# Fitting a nanobody to a fascin domain

How does a binder cover a surface that is partly greasy and partly charged? Nonpolar side chains gain from being buried, but polar ones give up their water at a cost unless they find a new partner. This site on a fascin domain-containing protein from Cyanophyceae posed that problem, with aliphatic and aromatic residues lying beside a histidine and acidic groups.

The target sequence was: MPGIKIALKADTGNYLSRCNNCIPGGAYPDSAFVHVTELAGSPWAHWEIEHLDNGKYILKADTGNYLSRCNNCIPGGAYPDSVFVHVTDAASTPAAQWEIERLDNGKYAFKANTGNYMSRCNNCISGGAYPDSVFVHVADAASTPAAQWEIIFLP

The starting nanobody was: QVQLVESGGGLVQAGGSLRLSCAASGYTKPIKRAGWFRQAPGKEREGVAAMFPNEGLLLYADSVKGRFTISRDKGKNTVYLQMDSLKPEDTATYYCAAKFRFGGYGRKAHWGQGTQVTVSS

Predicted structure:
């Protein structure tokens, strides 16, 4: 069975994506942005989702690396915890392990190991390639549309 | 070896319903993750529905949302696909795939042999 692949649609209608060399001075080459408008032909917006025995989820990008909270990884970023795609072994890396919570409106929130939620963040990085980056700063996803994601099954 | 056996396929009129079942033969650990896939003649196999442990995440292809429901019976170690409001476009061979909890059966996914669903207009 091939892995279960998904896309994550933000409140803007754009998709969560790996973005190579999109952050000047960022700790790793691959960061997360919300800039992709079409899923066809965009493997960097396709994520393989898997469940760990501890009840959390891991999200593997097209590179084989995993989506992870990254503390102090962006000089001058709006918040200390950003999101990068740098982790090679997510099962041993709590920062790459996400709780997925279904919200009353049918969308999903992704809670990091800090208890905060992954969120689109507009103009939060000076010199970033796109206006919408991704941070882990939201404490209450239910009241914050930018922290609410549609999960789309990619057949 | 564990075998998955699909059943419940057949010929049905458009607008009708079918319930597919996917049963694990032999003693197995509980199903950890399961999915339904389909392949129409001349087309690539596509995912239809998936179910993760603790039922916190159920996934559906856009083409079947609101019409199909994946579920399971923990006591029977069986996965179902309820298919309502069927359309001719749903005509395909439907396959069940599952991963089981770790134990004597390993970590690889297991596939059924498929069951035919034909929806006439």
């Amino acid at each position: 069975m091939p892995g279960i692949k998904i896309a994550l649609k933000a409140d803007t209608g754009n998709y969560l994506s790996r973005c190579n060399n999109c952050i000047p001075g960022g700790a790793y080459p691959d960061s997360a942005f919300v800039h992709v408008t079409e899923l066809a032909g965009s493997p960097w917006a396709h994520w393989e989702i898997e469940h760990l025995d501890n009840g959390k989820y891991i999200l593997k990008a097209d590179t084989g690396n995993y989506l992870s909270r990254c503390n102090n990884c962006i000089p001058g970023g709006a918040y200390p915890d950003s999101v990068f795609v740098h982790v090679t072994d997510a099962a041993s890396t709590p920062a790459a392990q996400w709780e997925i919570e279904r919200l009353d409106n049918g969308k999903y929130a992704f809670k990091a190991n800090t208890g905060n939620y992954m969120s689109r963040c507009n103009n939060c990085i000076s010199g970033g390639a796109y206006p919408d980056s991704v941070f882990v700063h939201v404490a209450d996803a239910a009241s914050t549309p930018a922290a609410q994601w549609e999960i789309i099954f990619l057949p | 070896q564990v075998q998955l056996v699909e059943s419940g396929g057949g010929l049905v009129q458009a607008g009708g319903s079918l319930r597919l079942s996917c049963a694990a033969s032999g003693y197995t650990k509980p199903i950890k993750r399961a999915g339904w896939f389909r392949q129409a003649p001349g087309k690539e196999r596509e995912g239809v529905a998936a179910m993760f442990p603790n039922e916190g995440l159920l996934l559906y292809a856009d083409s079947v949302k609101g019409r199909f429901t994946i579920s399971r019976d923990k006591g029977k170690n069986t996965v179902y696909l309820q298919m309502d409001s069927l359309k001719p476009e749903d005509t395909a061979t439907y396959y069940c795939a599952a991963k089981f909890r770790f134990g004597g059966y390993g970590r690889k996914a297991h596939w059924g042999q498929g069951t035919q669903v034909t929806v006439s207009s």

Numbering runs sequentially along each chain and follows no antibody scheme. Each variant was compared with its parent, the best design up to that point. Every effect came from comparing modelled interfaces, so structures and outcomes alike were computed rather than measured.

## F52Y+G56A+L59Y+F102E

We begin mainly in CDR2, where binder F52 lay against target I4, I49, E50, H51 and Y57, binder L59 met target F153, and binder G56 had no steady partner. In CDR3, binder F102 grazed target D53.

With F52Y+G56A+L59Y+F102E applied, predicted binding was greatly reduced. No reliable bound structure emerged, so the contacts could not single out a cause. The starting design remained the parent.

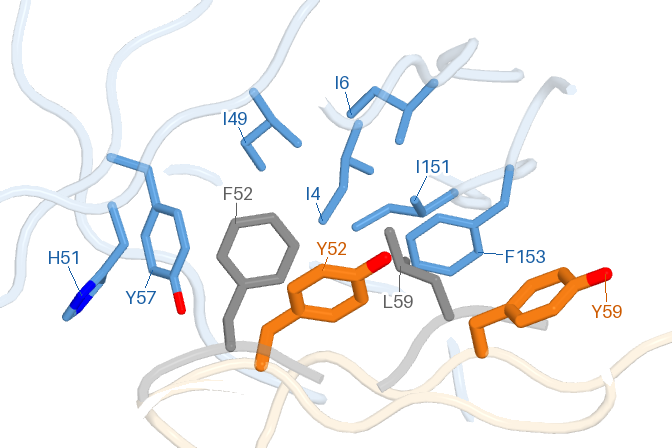
Binder F52Y and L59Y are shown near target I4, H51, Y57 and F153, with old side chains gray, new ones orange and target residues blue. Throughout, dashed lines are the polar contacts of just the one model drawn; the text follows the consensus of the predictions, so the two can differ.

## P30G+N54L+E55D+L57M

Binder P30 in CDR1, and N54 and E55 in CDR2, made no lasting contact. Binder L57, also in CDR2, rested on target Y57 and Y108.

The P30G+N54L+E55D+L57M variant was a stronger predicted binder than its parent, and replaced it. Binder L54 and D55 both reached target H51, and D55 also touched and hydrogen-bonded to target Y57. Binder M57 met target Y57 and I100, while binder G30 stayed unengaged. Binder F52 lost target I49, and binder P53 lost target H51. Fuller coverage of the histidine and tyrosine plausibly helped, though no one mutation could take the credit.

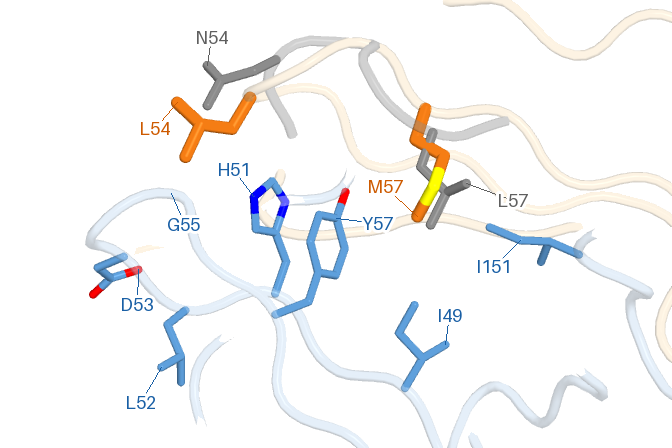
Binder L57M and N54L are shown with target I49, H51 and Y57.

## L54A

Now take one of those positions alone. Binder L54 lay against target H51, and alanine cut it back to a methyl group.

Were the binder to take on L54A, the expected result would be a loss of binding. Binder A54 only skimmed target H51, and binder D55 left it too. Binder K32 gained a hydrogen bond to that histidine's backbone, and binder F52 regained target I49, but these apparently did not offset the lost coverage. Leucine stayed.

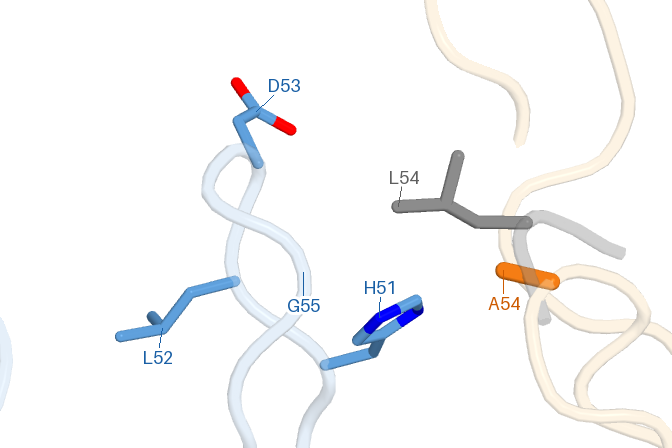
Binder L54A is shown beside target H51, L52, D53 and G55.

## G35W

Binder G35, in CDR1, made only glancing contact with target M1. Here it became the largest residue, tryptophan.

For the G35W variant, the modelled interface bound far worse. The complex had no trustworthy arrangement, perhaps because the indole found no room, and glycine was kept.

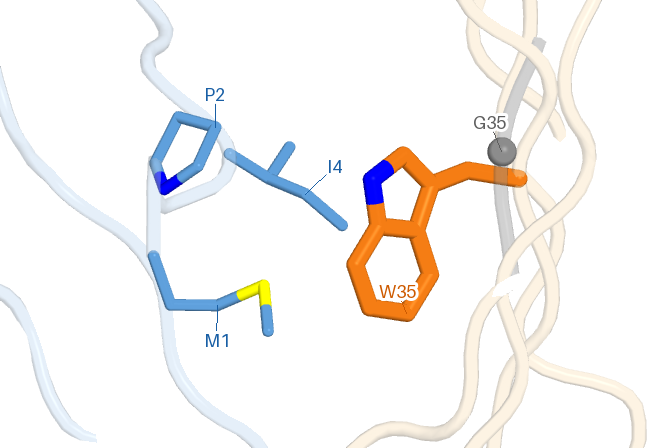
Binder G35W is shown with target M1, P2 and I4.

## G35Y

The same glycine, at the edge of target M1, next became tyrosine, with one ring and a hydroxyl.

With G35Y introduced, the computed affinity fell sharply. Again the binder could not be placed with confidence, and the parent stood. The two results suggested a space too tight for rings, though smaller side chains went untested.

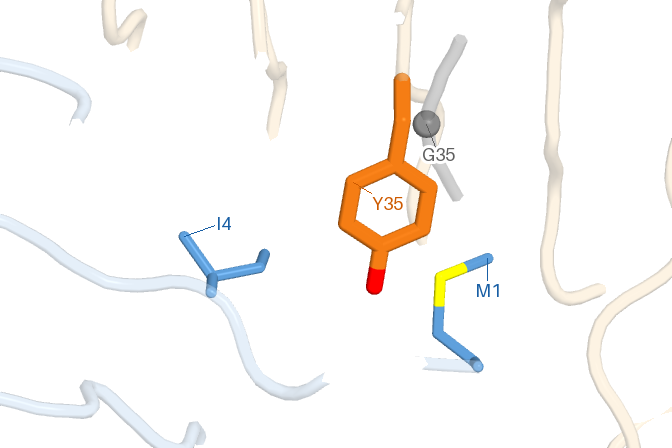
Binder G35Y is shown with target M1 and I4.

## K32H+D55F+A97M+F102H

This set spanned all three CDRs. Binder K32 brushed target H51 and D53, and binder F102 brushed that same aspartate. Binder D55 touched target H51 and hydrogen-bonded to target Y57, while binder A97 sat against target M1.

For K32H+D55F+A97M+F102H, the predicted affinity declined steeply, and the set was dropped. There was no dependable structure to inspect. Losing the hydrogen bond or crowding target M1 were both possible causes.

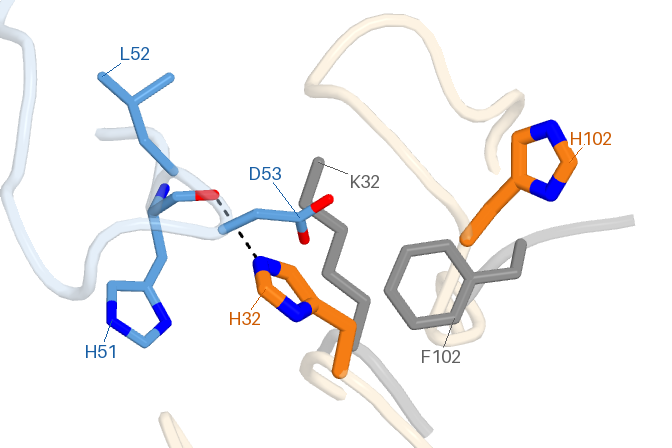
Binder K32H and F102H are shown near target H51, L52 and D53.

## M57W

Back in CDR2, binder M57 stretched across target Y57 and I100. Tryptophan put a broad, rigid ring system there.

With M57W applied, binding was predicted to be much reduced, and no convincing complex formed. Leucine and methionine had both been accommodated, so the position probably suited a slimmer side chain. Methionine remained.

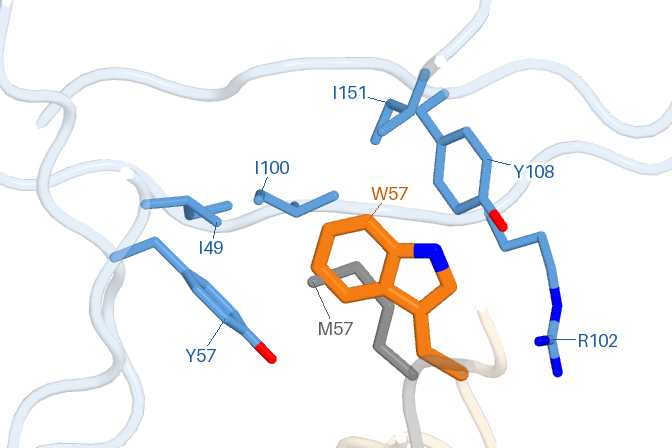
Binder M57W is shown among target Y57, I100, R102 and Y108.

## F52V

The ring of binder F52 bridged target I4, H51 and Y57. Valine kept the position nonpolar but shortened it.

The F52V variant was a far weaker predicted binder than the parent, and was discarded. Binder V52 still touched target I4 and made a backbone hydrogen bond to target Y57. Binder P53 reached target H51 and binder L59 reached target I6, but binder L54 and D55 both left the histidine, and binder R33 lost its salt bridge to target E50. The ring seemed to hold its neighbours in register.

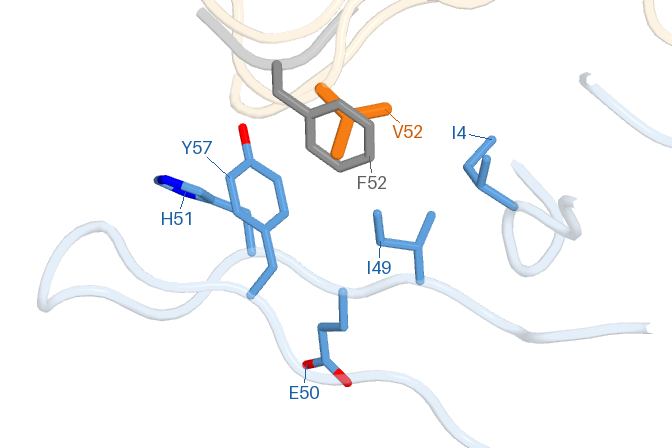
Binder F52V is shown with target I4, I49, E50, H51 and Y57.

## F52Y

What about keeping that ring, among target I4, H51 and Y57, and adding only a hydroxyl?

Were the binder to adopt F52Y, the predicted result would be a large loss of binding. No credible placement was found, and one reading is that the hydroxyl lacked either room or a polar partner. This mutation may also have contributed to the first variant's loss. Phenylalanine stayed.

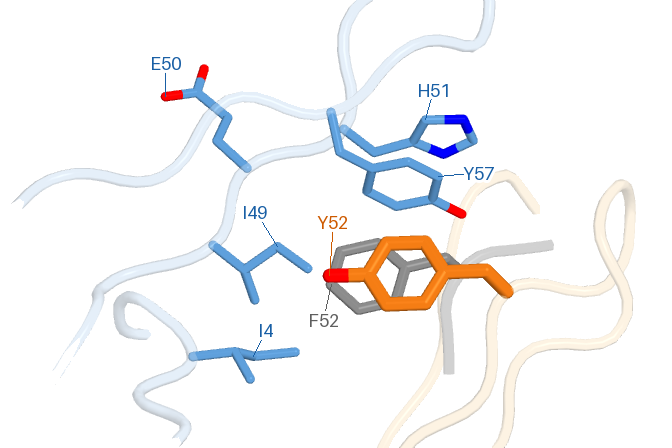
Binder F52Y is shown with target I4, I49, E50, H51 and Y57.

## L54Q

Binder L54, resting on target H51, became glutamine, which is similar in size but ends in an amide.

For the L54Q variant, the modelled interface bound about as well as before, so the parent was retained. Binder Q54 contacted target H51 and G55, hydrogen-bonding to the histidine and to the glycine's backbone. Binder K32 also engaged target H51 and binder F52 regained target I49, while binder D55 left the histidine. Set beside alanine, this suggested that reach mattered more than polarity. The new hydrogen bonds may only have repaid the cost of shedding water.

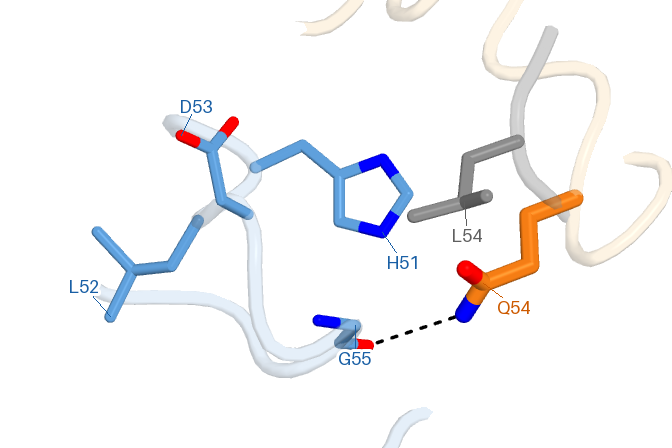
Binder L54Q is shown beside target H51, L52, D53 and G55.

## L59V

Further along CDR2, binder L59 leaned on target F153. Valine is one carbon shorter and branches nearer the backbone.

With L59V introduced, the predicted affinity fell a long way, and leucine was kept. The bound geometry was too uncertain to read, but valine may have fallen short of the target's ring.

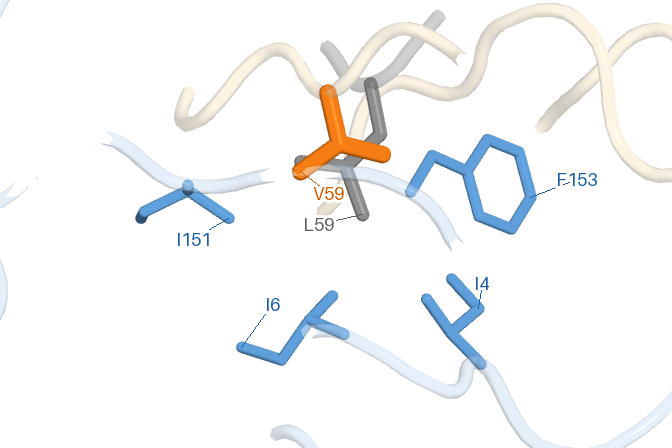
Binder L59V is shown with target I4, I6, I151 and F153.

## F52I+D55R+A97Y+A98F

Binder F52 and D55 shared target H51 and Y57, with the phenylalanine also on target I4. In CDR3, binder A97 contacted target M1 and binder A98 just reached it.

For F52I+D55R+A97Y+A98F, the computed affinity declined severely, leaving no reliable complex and the parent in place. The set removed a ring, reversed a charge and added two bulky groups, any of which could have been responsible.

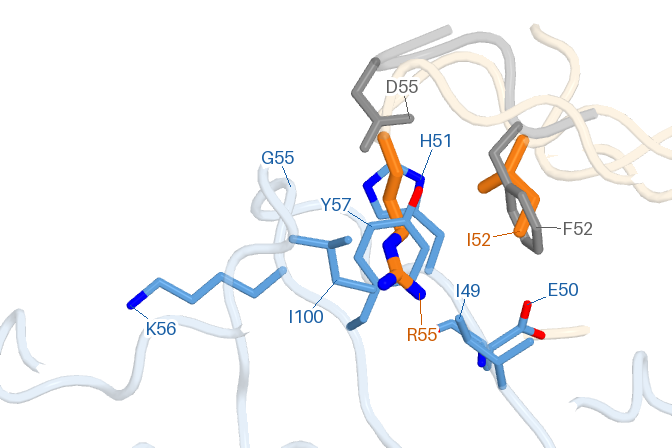
Binder F52I and D55R, laid onto the earlier design's pose, are shown near target E50, H51, K56 and Y57.

## R33P+A34G+L54F+F102Y

In CDR1, binder R33 touched target M1 and paired with target E50, while binder A34 grazed the methionine. Binder L54 covered target H51, and binder F102 skimmed target D53.

With R33P+A34G+L54F+F102Y applied, expected binding was heavily reduced, and none of the mutations was kept. No well-defined complex emerged. Proline cannot form arginine's salt bridge and also constrains the backbone, making it a reasonable but unproven suspect.

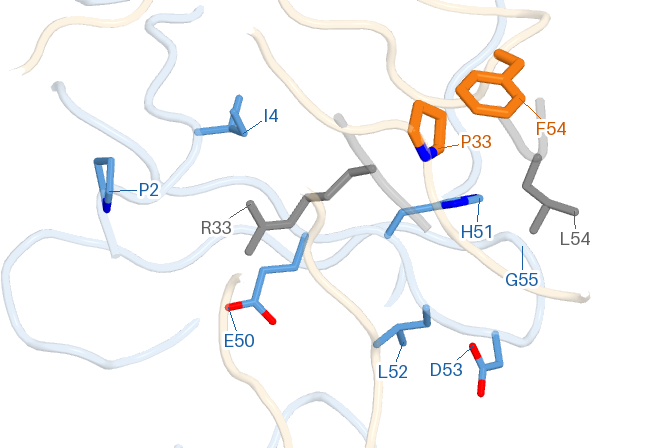
Binder R33P and L54F are shown with target P2, I4, E50 and H51.

## K32R+D55I+L59F+A109V

Binder K32 lightly touched target H51 and D53, and binder D55 met target H51 and hydrogen-bonded to target Y57. Binder L59 rested on target F153, and binder A109, in CDR3, on target M1.

The K32R+D55I+L59F+A109V variant was a much weaker predicted binder than the parent, and was set aside. Yet look at what it gained. Binder R32 formed a salt bridge with target D53 and hydrogen bonds to the backbone of target H51 and L52. Binder F59 spread over target I4, I6, I151 and F153, and binder I55 met target Y57 and I100.

Against that, the hydrogen bond to target Y57 vanished, and binder V109 hardly reached target M1. These losses may have mattered, but the contacts did not readily explain so large a drop.

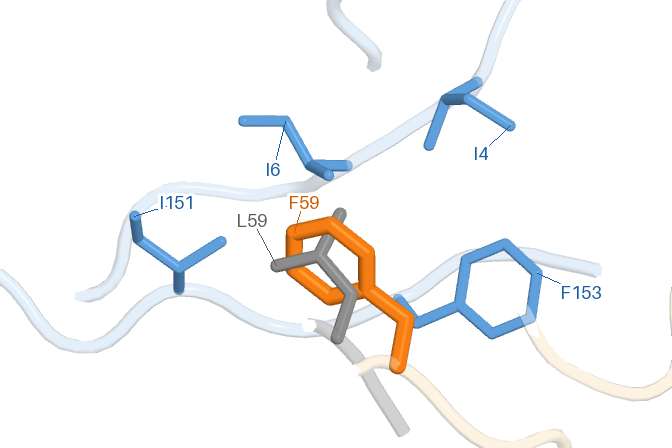
Binder L59F is shown with target I4, I6, I151 and F153.

## F102N

Binder F102, in marginal contact with target D53, exchanged its ring for a small amide.

Were the binder to take on F102N, essentially no change in binding would be expected. Binder N102 touched the aspartate just as faintly, suggesting that this position contributed little. The parent was unchanged.

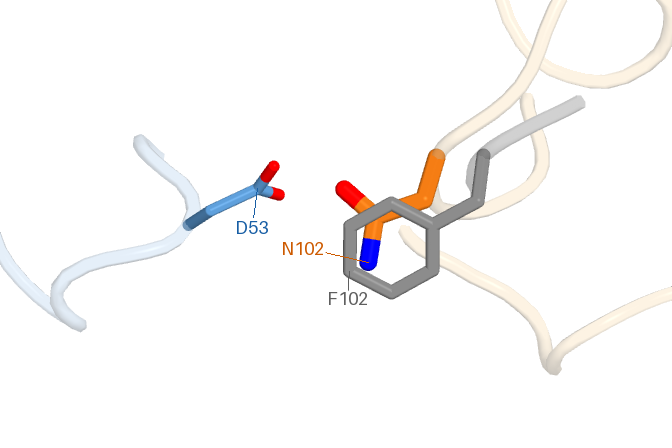
Binder F102N is shown beside target D53.

## L58T

Binder L58, in CDR2, only brushed target Y108. Threonine made it smaller and more polar.

For the L58T variant, the modelled interface bound better, and this became the parent. Binder T58 still only brushed target Y108. Elsewhere, binder E46 lost target P155 and binder F52 regained target I49, but that gain had also appeared in variants that did not improve. The contacts left the result unexplained, although threonine's preference for extended backbone may have steadied this segment.

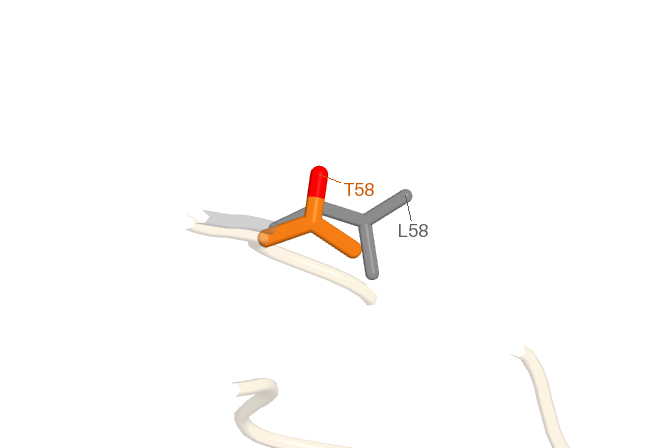
Binder L58T is shown with no target residue close enough to be drawn.

## P30G+N54L+E55D+L57M+L58T

The best design overall carried these five mutations. It was predicted to bind far better than the start, with moderate confidence in its interface.

Its sequence was: QVQLVESGGGLVQAGGSLRLSCAASGYTKGIKRAGWFRQAPGKEREGVAAMFPLDGMTLYADSVKGRFTISRDKGKNTVYLQMDSLKPEDTATYYCAAKFRFGGYGRKAHWGQGTQVTVSS

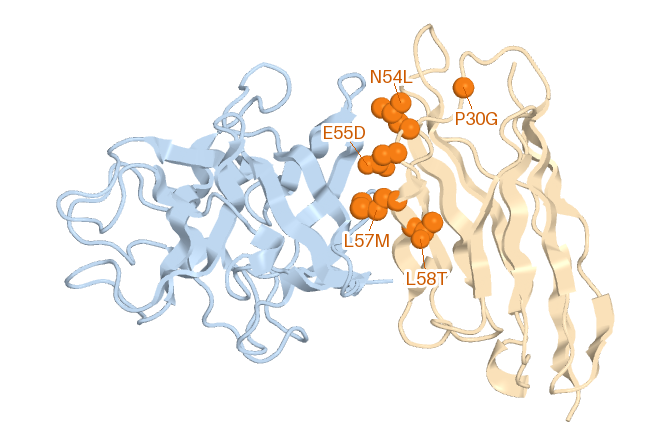
The whole final complex is shown with the target pale blue, the binder pale orange and side chains that differ from the start as orange spheres.

So what did this target want? The predictions favored a closely fitted CDR2, with phenylalanine at binder position 52 against target I4, I49, H51 and Y57, and leucine at 59 against target I151 and F153. Binder position 54 needed enough reach to cover target H51, which leucine or glutamine supplied, and 58 did better with threonine than leucine. Binder D55 and M57 served around target Y57, though their benefits were never isolated.

Around that core, the favored design paired binder R33 with target E50 and surrounded target M1 with binder F37, A97, A109 and W111. The predictions argued against bulky rings at binder positions 35 and 57, valine at 52 or 59, and even an added hydroxyl at 52. Extra contacts alone did not ensure better predicted binding, and the size and shape of each side chain appeared to matter more.